# Fitting a minibinder to a YhbY family protein

How do you grip a surface that is positive on one side and negative on the other? Our target, a YhbY family RNA-binding protein from Anaerococcus, sets a basic helix and an acidic helix around a patch of nonpolar side chains. A binder has to accommodate all of this while water competes for every charge.

We begin with a 63-residue minibinder, made of two helices joined by a loop. Every structure and outcome here is computed, not measured.

Target sequence: MLTGKQRAFLKQEAHDFKPIINIGKFSVTDDLIKAIDEALQARELIKIKILNNNMDDQDEIIDTIIEKTSSEFISHLGSIFTLYRKNDDNKYGL

Starting binder, our first running best: SKKQEQIKAVQSIIDAIDIMSDINDKEAKAESGHLNAKHRRITDPLLHMLEIAMKELKKIKAQ

Backbone model:
């Protein structure tokens, strides 16, 4: 698992990232999980935005996504959360 | 030296916060298999404190 220092490093690396995936009114679907899995595989570190038209509990959304993608939680600010999953490229050297 | 003493002190704080983060992560994994909402509430302030301490360490080393 990530150390606190590794998590802080990744949060700083993601500071200026824009969300590449939006979660709309249909919430967590199989297609969404597939999109997140592919994004994590391609980039390792991503931001996801939960749109205003989603009425679900944001923590429940985050829990479900972490479980289904086996990703690491980095941070959650407002409606945007950051996930990490190392791939074979190990872009962040972790 | 004063600079060296400050570095050691701030590094000790960073190490302590890092240990607390590891304990919290292990408890979350044992409870639910992942960093769940309850433990994310502990992670966020620990991470904030760690960012502050790491920034201070960098500043002292640059002096």
């Amino acid at each position: 698992m990530l150390t606190g220092k590794q998590r802080a490093f990744l949060k700083q690396e993601a500071h200026d990232f824009k969300p590449i995936i939006n979660i709309g009114k249909f919430s967590v679907t199989d297609d969404l999980i597939k999109a997140i899995d592919e994004a994590l595989q391609a980039r390792e570190l991503i931001k996801i935005k939960i749109l205003n038209n989603n009425m679900d509990d944001q923590d429940e959304i985050i829990d479900t996504i972490i479980e289904k993608t086996s990703s690491e939680f980095i941070s959650h600010l407002g409606s945007i959360f950051t996930l990490y999953r190392k791939n074979d490229d190990n872009k962040y050297g972790l | 030296s004063k600079k060296q003493e400050q570095i050691k002190a701030v590094q000790s704080i960073i190490d302590a916060i890092d240990i607390m983060s590891d304990i919290n992560d292990k408890e979350a994994k044992a409870e639910s298999g992942h960093l769940n909402a309850k433990h994310r509430r502990i992670t966020d302030p620990l991470l904030h404190m760690l960012e502050i301490a790491m920034k201070e360490l960098k500043k002292i080393k640059a002096q």

## The charged helices

Before I order the binder mutant I14D/D18W, is it predicted to hurt binding? Yes, badly. In the binder's first helix, Ile14 grazes target Lys5, while Asp18 rests against it and hydrogen-bonds to the backbone of target Gly4 and Lys5. Aspartate suits the exposed amides at the start of a helix, a role tryptophan cannot copy. But the mutant has no reliable placement, and we cannot divide the blame.

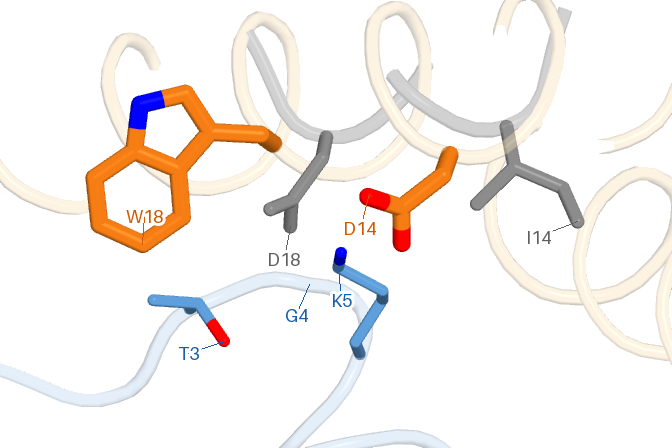
I14D/D18W laid onto the earlier pose near target Thr3, Gly4 and Lys5, with old side chains gray, new ones orange and target residues blue. In every panel, a dashed line is a polar contact in that particular model; the description keeps to bonds found in a majority of the models.

I need a binder at least as good as the running best. Does R41K clear that bar? Yes, it is predicted to match it. In the second helix, binder Arg41 forms a salt bridge with target Asp59, which lysine hardly reaches. A new hydrogen bond from the backbone of binder Ala37 to target Asp63 may compensate. Ties are not carried forward, so the starting design stays.

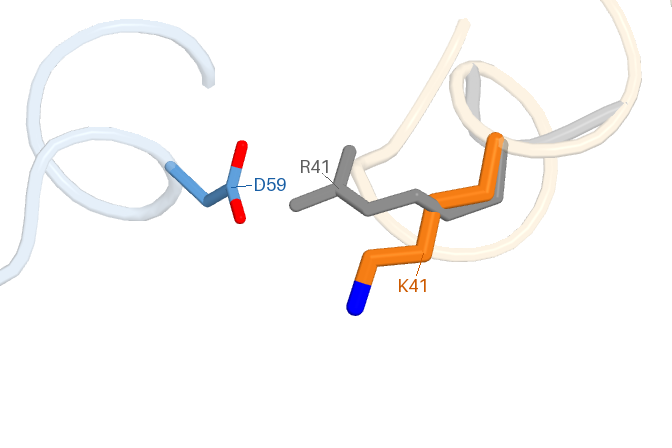
R41K beside target Asp59.

Is R40L likely to harm binding? Yes, it is likely harmful. Binder Arg40, in the second helix, pairs with target Asp59 and Asp63, hydrogen-bonds to the Asp59 backbone, and lies against target Ile62 and Phe73. Leucine keeps only Phe73, and binder His34 also lets go of the acidic helix. Nonpolar bulk is apparently a poor replacement for a long, positively charged side chain here.

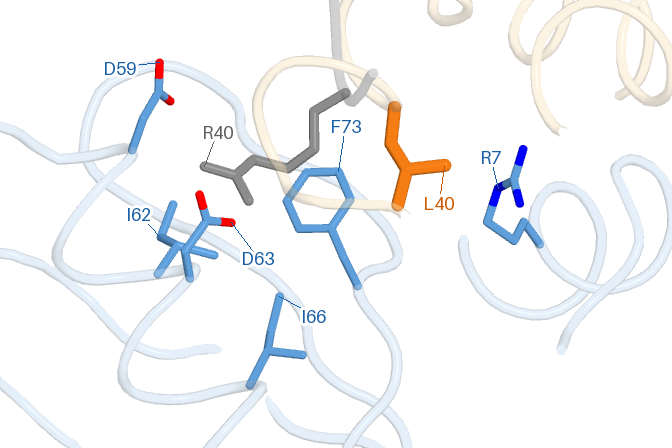
R40L among target Asp59, Ile62, Asp63 and Phe73.

Is E51H expected to increase affinity? No, a decrease is expected. Farther along the second helix, binder Glu51 lies against target Lys11 and forms a salt bridge with it. Histidine has no negative charge to offer and merely brushes target Gln12. Binder Asp18 also loses its hydrogen bonds to the target backbone, but the missing charge pair is the more direct explanation.

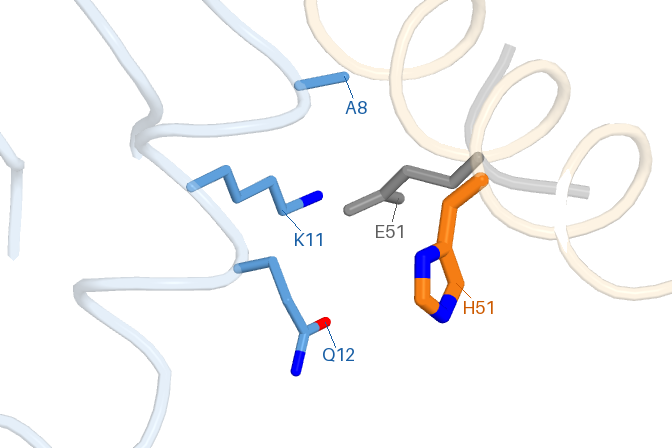
E51H with target Ala8, Lys11 and Gln12.

## The binder's loop and its neighbours

Is L35D/L50Y a stronger or weaker binder than the running best? Much weaker, by prediction. Binder Leu35, in the loop, covers target Phe73, while binder Leu50, in the second helix, fits against target Gly4, Lys5 and Ala8. A charge beside an aromatic ring could be costly, as could a larger side chain against the helix. With no dependable bound arrangement for this mutant, both remain guesses.

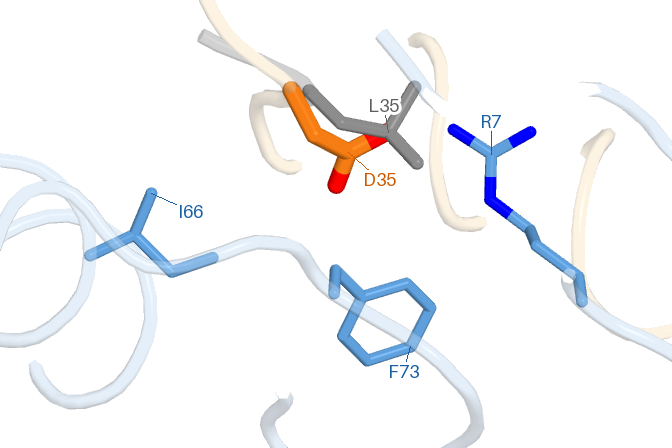
L35D near target Arg7, Ile66 and Phe73.

Is modelled binding impaired by H34K? Yes, severely. In the binder's loop, His34 hydrogen-bonds to target Asp63 and rests on target Ile66 and Glu67. Lysine keeps Ile66 and gains a salt bridge to Glu67, but the bond to Asp63 goes, and binder Asp18 and Leu50 lose contacts at the basic helix. Perhaps a flexible chain covers this surface less well than a ring, even with a complementary charge.

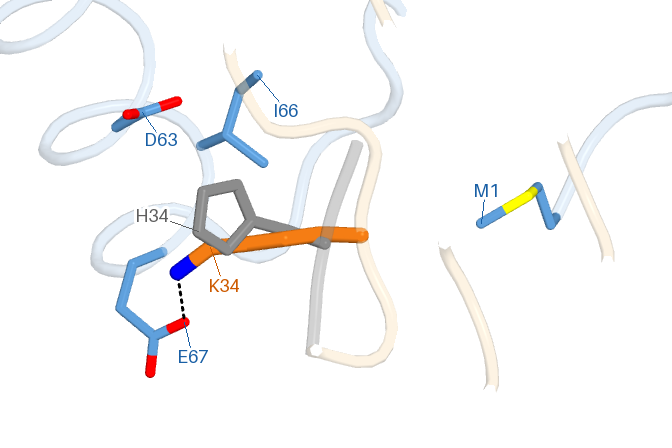
H34K with target Asp63, Ile66 and Glu67.

Before H34F goes on the order sheet, should we expect it to hurt? No, it is predicted to help. Binder Phe34 gives up histidine's hydrogen bond and lies across target Asp63, Ile66 and Glu67. Acidic side chains have carbon stems, and together with isoleucine these plausibly make a bed for a nonpolar ring. The backbone of binder Ala37 also bonds to target Asp63, and binder Thr43 meets target Arg7. This mutant becomes the running best.

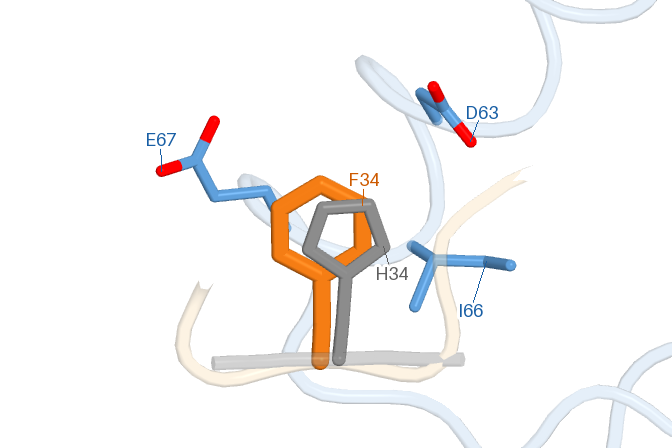
H34F beside target Asp63, Ile66 and Glu67.

Does S21Q/D25V clear the new bar? Yes, it is predicted to draw level, so the running best stands. In the binder's first helix, Ser21 only skims target Gly4 and Arg7, whereas glutamine settles against Gly4. Valine keeps binder Asp25's contact with target Met1 but loses its salt bridge to target Arg7. Either that bridge matters little or the added packing offsets it.

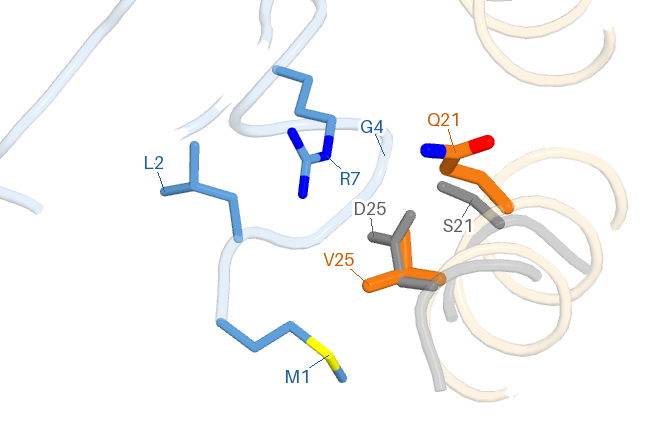
S21Q/D25V near target Met1, Leu2, Gly4 and Arg7.

Is D25F/R40W likely to be harmful? Yes, a large loss is predicted. Binder Phe25 spreads over target Met1, Gly4 and Arg7 but cannot form aspartate's salt bridge. Binder Trp40 retains target Phe73 and loses arginine's whole hold on the acidic helix. That resembles what happened with R40L, although this pair does not isolate either substitution.

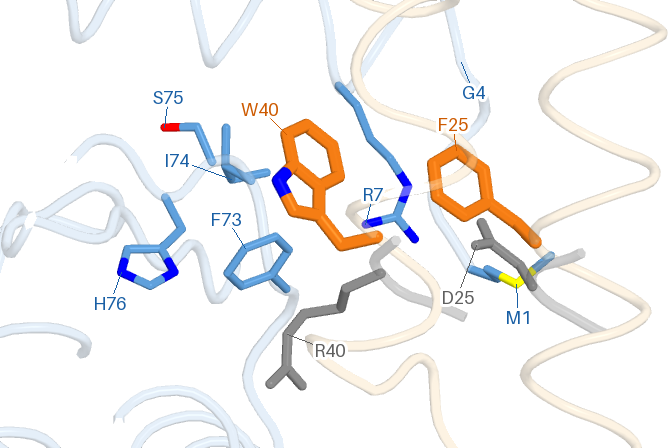
D25F/R40W with target Met1, Gly4, Arg7 and Phe73.

Should we expect F34N to raise affinity? No, expect a steep fall. In the binder's loop, asparagine still touches target Ile66 but no longer covers target Asp63 and Glu67. New packing by binder Leu50 and Met54 against target Ala8 does not rescue it. A small polar amide seems to lack the broad face that this spot favors.

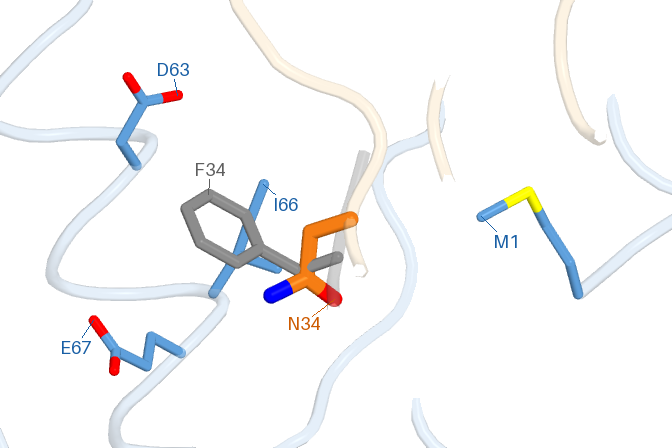
F34N near target Asp63, Ile66 and Glu67.

## Along the binder's second helix

Is T43Y stronger or weaker than the running best? Neither, its predicted binding is about on par, and it is not kept. Binder Thr43 touches target Arg7. Tyrosine preserves that, extends to target Phe73 and Ile74, and hydrogen-bonds to the Ile74 backbone. Meanwhile binder Asp18 loses its hydrogen bonds and binder Asp25 its salt bridge, so local gains may be cancelled elsewhere.

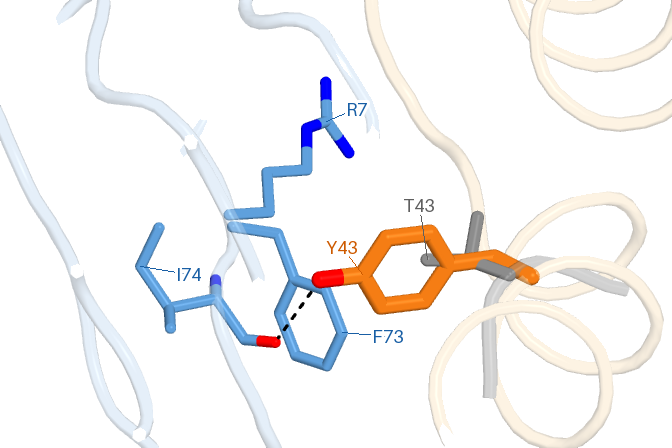
T43Y with target Arg7, Phe73 and Ile74.

Does L47W impair binding? Yes, greatly, in the prediction. Binder Leu47 nestles against the basic helix around target Arg7 and Ala8. Tryptophan keeps Arg7 but leaves Ala8 for target Phe73 and Ile74, and binder Thr43 loses touch with target Arg7. The large ring is probably too bulky for the seat that leucine occupies.

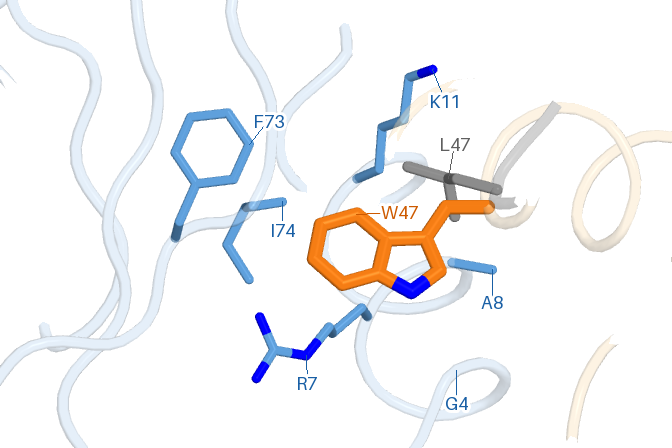
L47W among target Arg7, Ala8, Phe73 and Ile74.

If I order K38E, should I expect binding to suffer? No, it is predicted to be essentially neutral. Neither lysine nor glutamate at binder position 38 makes a lasting contact with the target, which probably explains why even a charge reversal passes unnoticed. The running best is unchanged.

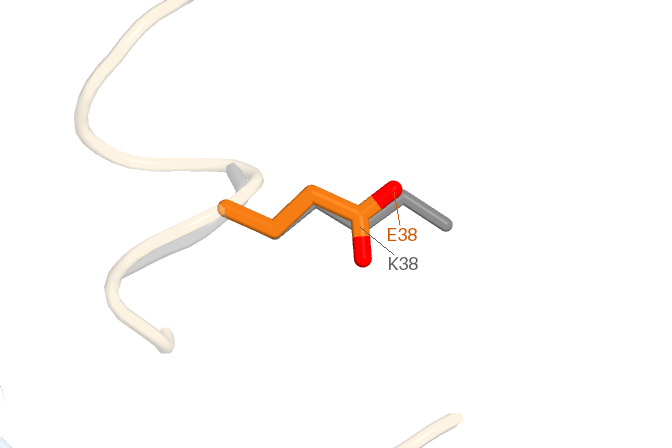
K38E, with no target residue near enough to be drawn.

## The acidic helix and the target's amino terminus

I still need something as good as the running best. Does D25N/F34Y qualify? Yes, it matches the predicted binding, though it is not adopted. Binder Asn25 stays against target Met1 and exchanges the salt bridge with target Arg7 for a hydrogen bond to the backbone of target Leu2. Binder Tyr34 covers target Asp63 and Ile66, though no longer Glu67. The result is consistent with an aromatic ring suiting position 34.

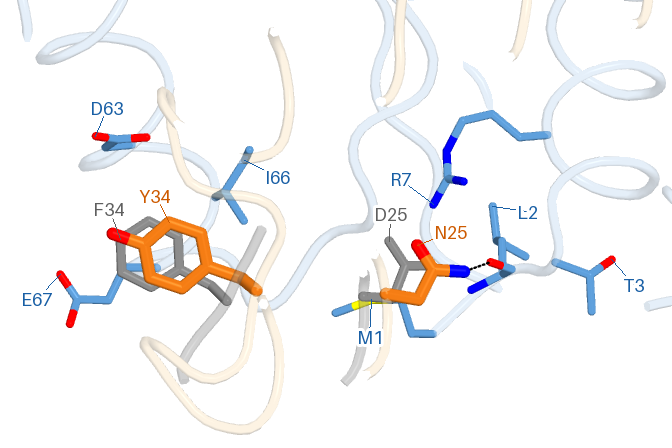
D25N/F34Y with target Met1, Leu2, Arg7, Asp63, Ile66 and Glu67.

Is R40E likely to do harm? Yes, serious harm is predicted. The substitution puts a negative charge where binder Arg40 pairs with target Asp59 and Asp63. Repulsion is the natural inference, but the mutant cannot be placed reliably enough for us to read its contacts.

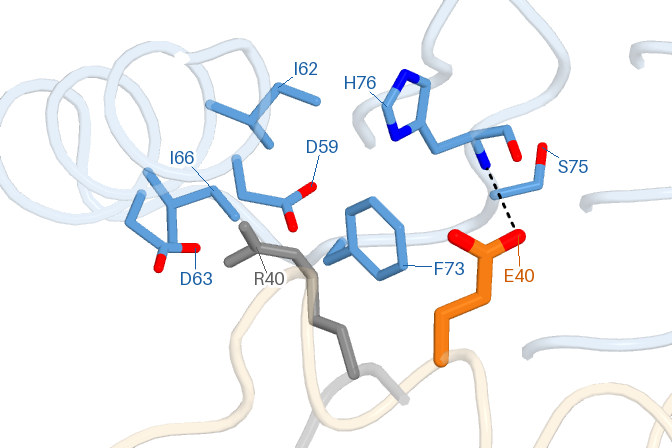
R40E near target Asp59, Ile62, Asp63 and Phe73.

Is D18R/A37R expected to improve affinity? No, a large decrease is expected. Early in the second helix, binder Ala37 sits against target Asp59, and arginine there adds salt bridges to target Asp57 and Asp59. But binder Arg18 loses aspartate's hold on target Gly4 and Lys5, and binder Leu50 leaves them too. Positive charge may be unwelcome beside the basic helix, though either substitution could contribute.

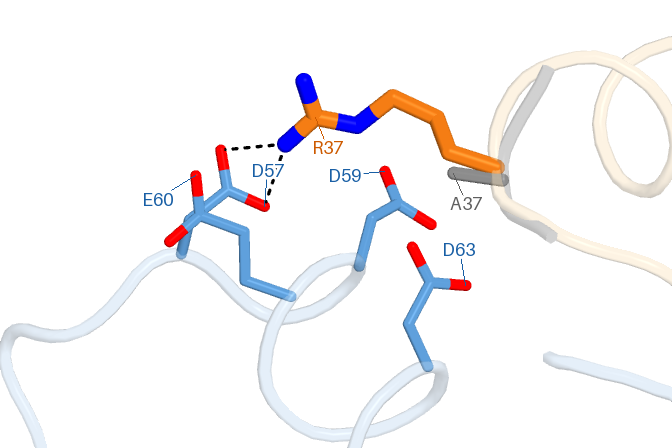
A37R with target Asp57, Asp59, Glu60 and Asp63.

Would L35P/A37L bind more strongly or more weakly than the running best? Far more weakly, by computation. Proline restricts the loop backbone where binder Leu35 meets target Phe73, and leucine adds bulk where binder Ala37 lies close to target Asp59 and Asp63. Either could upset the fit, but no trustworthy complex emerges to tell us which.

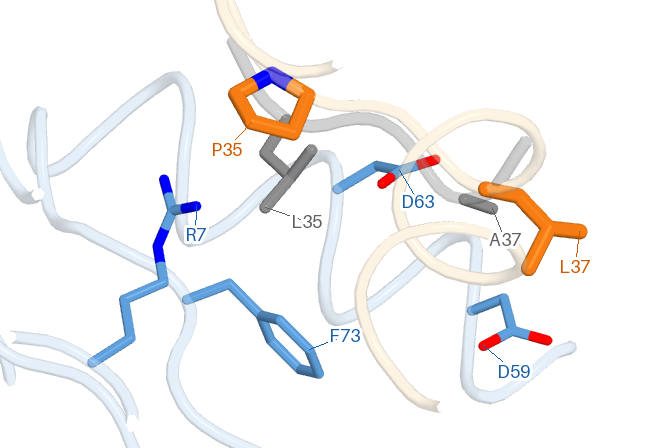
L35P/A37L near target Arg7, Asp59, Asp63 and Phe73.

## Around target Arg7

Is predicted binding impaired by T43D? Not at all, it is enhanced. Where binder Thr43 simply touches target Arg7, aspartate forms a salt bridge. Binder Ser21 now hydrogen-bonds to the same arginine, and binder Leu35 shifts from target Phe73 to target Met1 and Arg7. This gathering around a positive charge seems to outweigh the loss of binder Asp18's hydrogen bonds. T43D joins H34F in the running best.

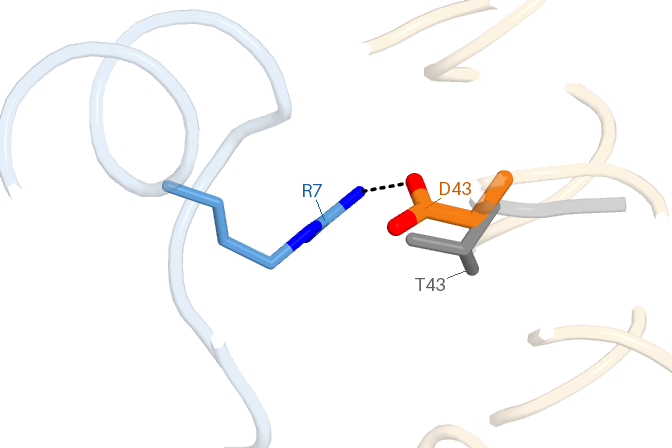
T43D beside target Arg7.

Before I put R41K/L47V on the order sheet, does it hurt predicted binding? No, it helps, and both substitutions are kept. Binder Lys41 gives up arginine's salt bridge to target Asp59, while Val47 keeps target Arg7 and Ala8 but releases Gly4. Binder Leu35 returns to target Phe73, and binder Leu50 gains target Lys5. The smaller valine may let its neighbours settle, since R41K alone was neutral, but that was in a different design and L47V is never tested alone.

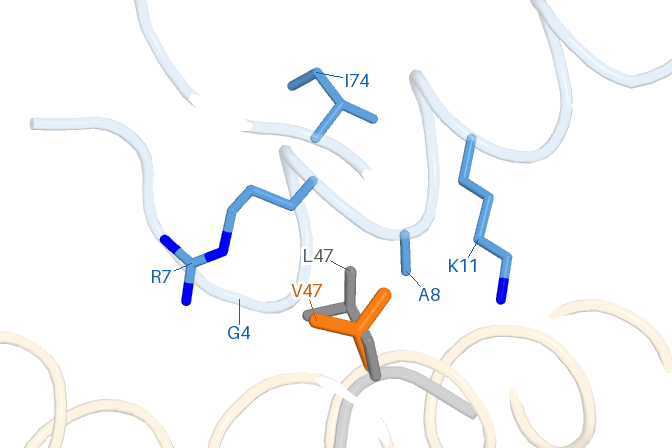
L47V among target Gly4, Arg7, Ala8 and Lys11.

## The whole interface

The overall best carries H34F/R41K/T43D/L47V and is predicted to bind far better than the start, with a confidently modelled interface.

Its sequence: SKKQEQIKAVQSIIDAIDIMSDINDKEAKAESGFLNAKHRKIDDPLVHMLEIAMKELKKIKAQ

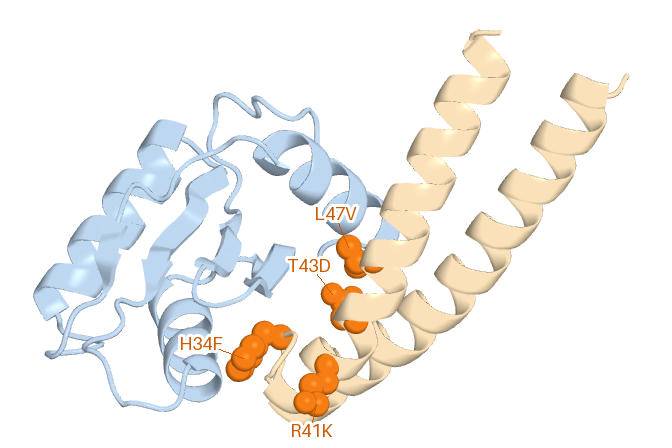
The final complex, with the target pale blue, the binder pale orange and side chains that differ from the start as orange spheres.

So what does this target want? At its acidic helix, the predictions favor arginine at binder position 40, pairing with target Asp59 and Asp63 while lying against Ile62 and Phe73. They also favor an aromatic ring at binder position 34, over target Asp63 and Ile66, with phenylalanine the best supported choice.

At the basic helix, they favor aspartate at binder position 43 for target Arg7, glutamate at 51 for target Lys11, and a compact nonpolar side chain at 47. Binder Asp18, Leu35, Ala37 and Leu50 are sensible to retain, although each was changed only as part of a pair. Binder positions 38 and 41 appear more forgiving.

The predictions disfavor leucine or an acid at binder position 40, lysine or asparagine at 34, tryptophan at 47 and histidine at 51. They favor charges matched to each target helix, with nonpolar side chains sized to fit without displacing their neighbours.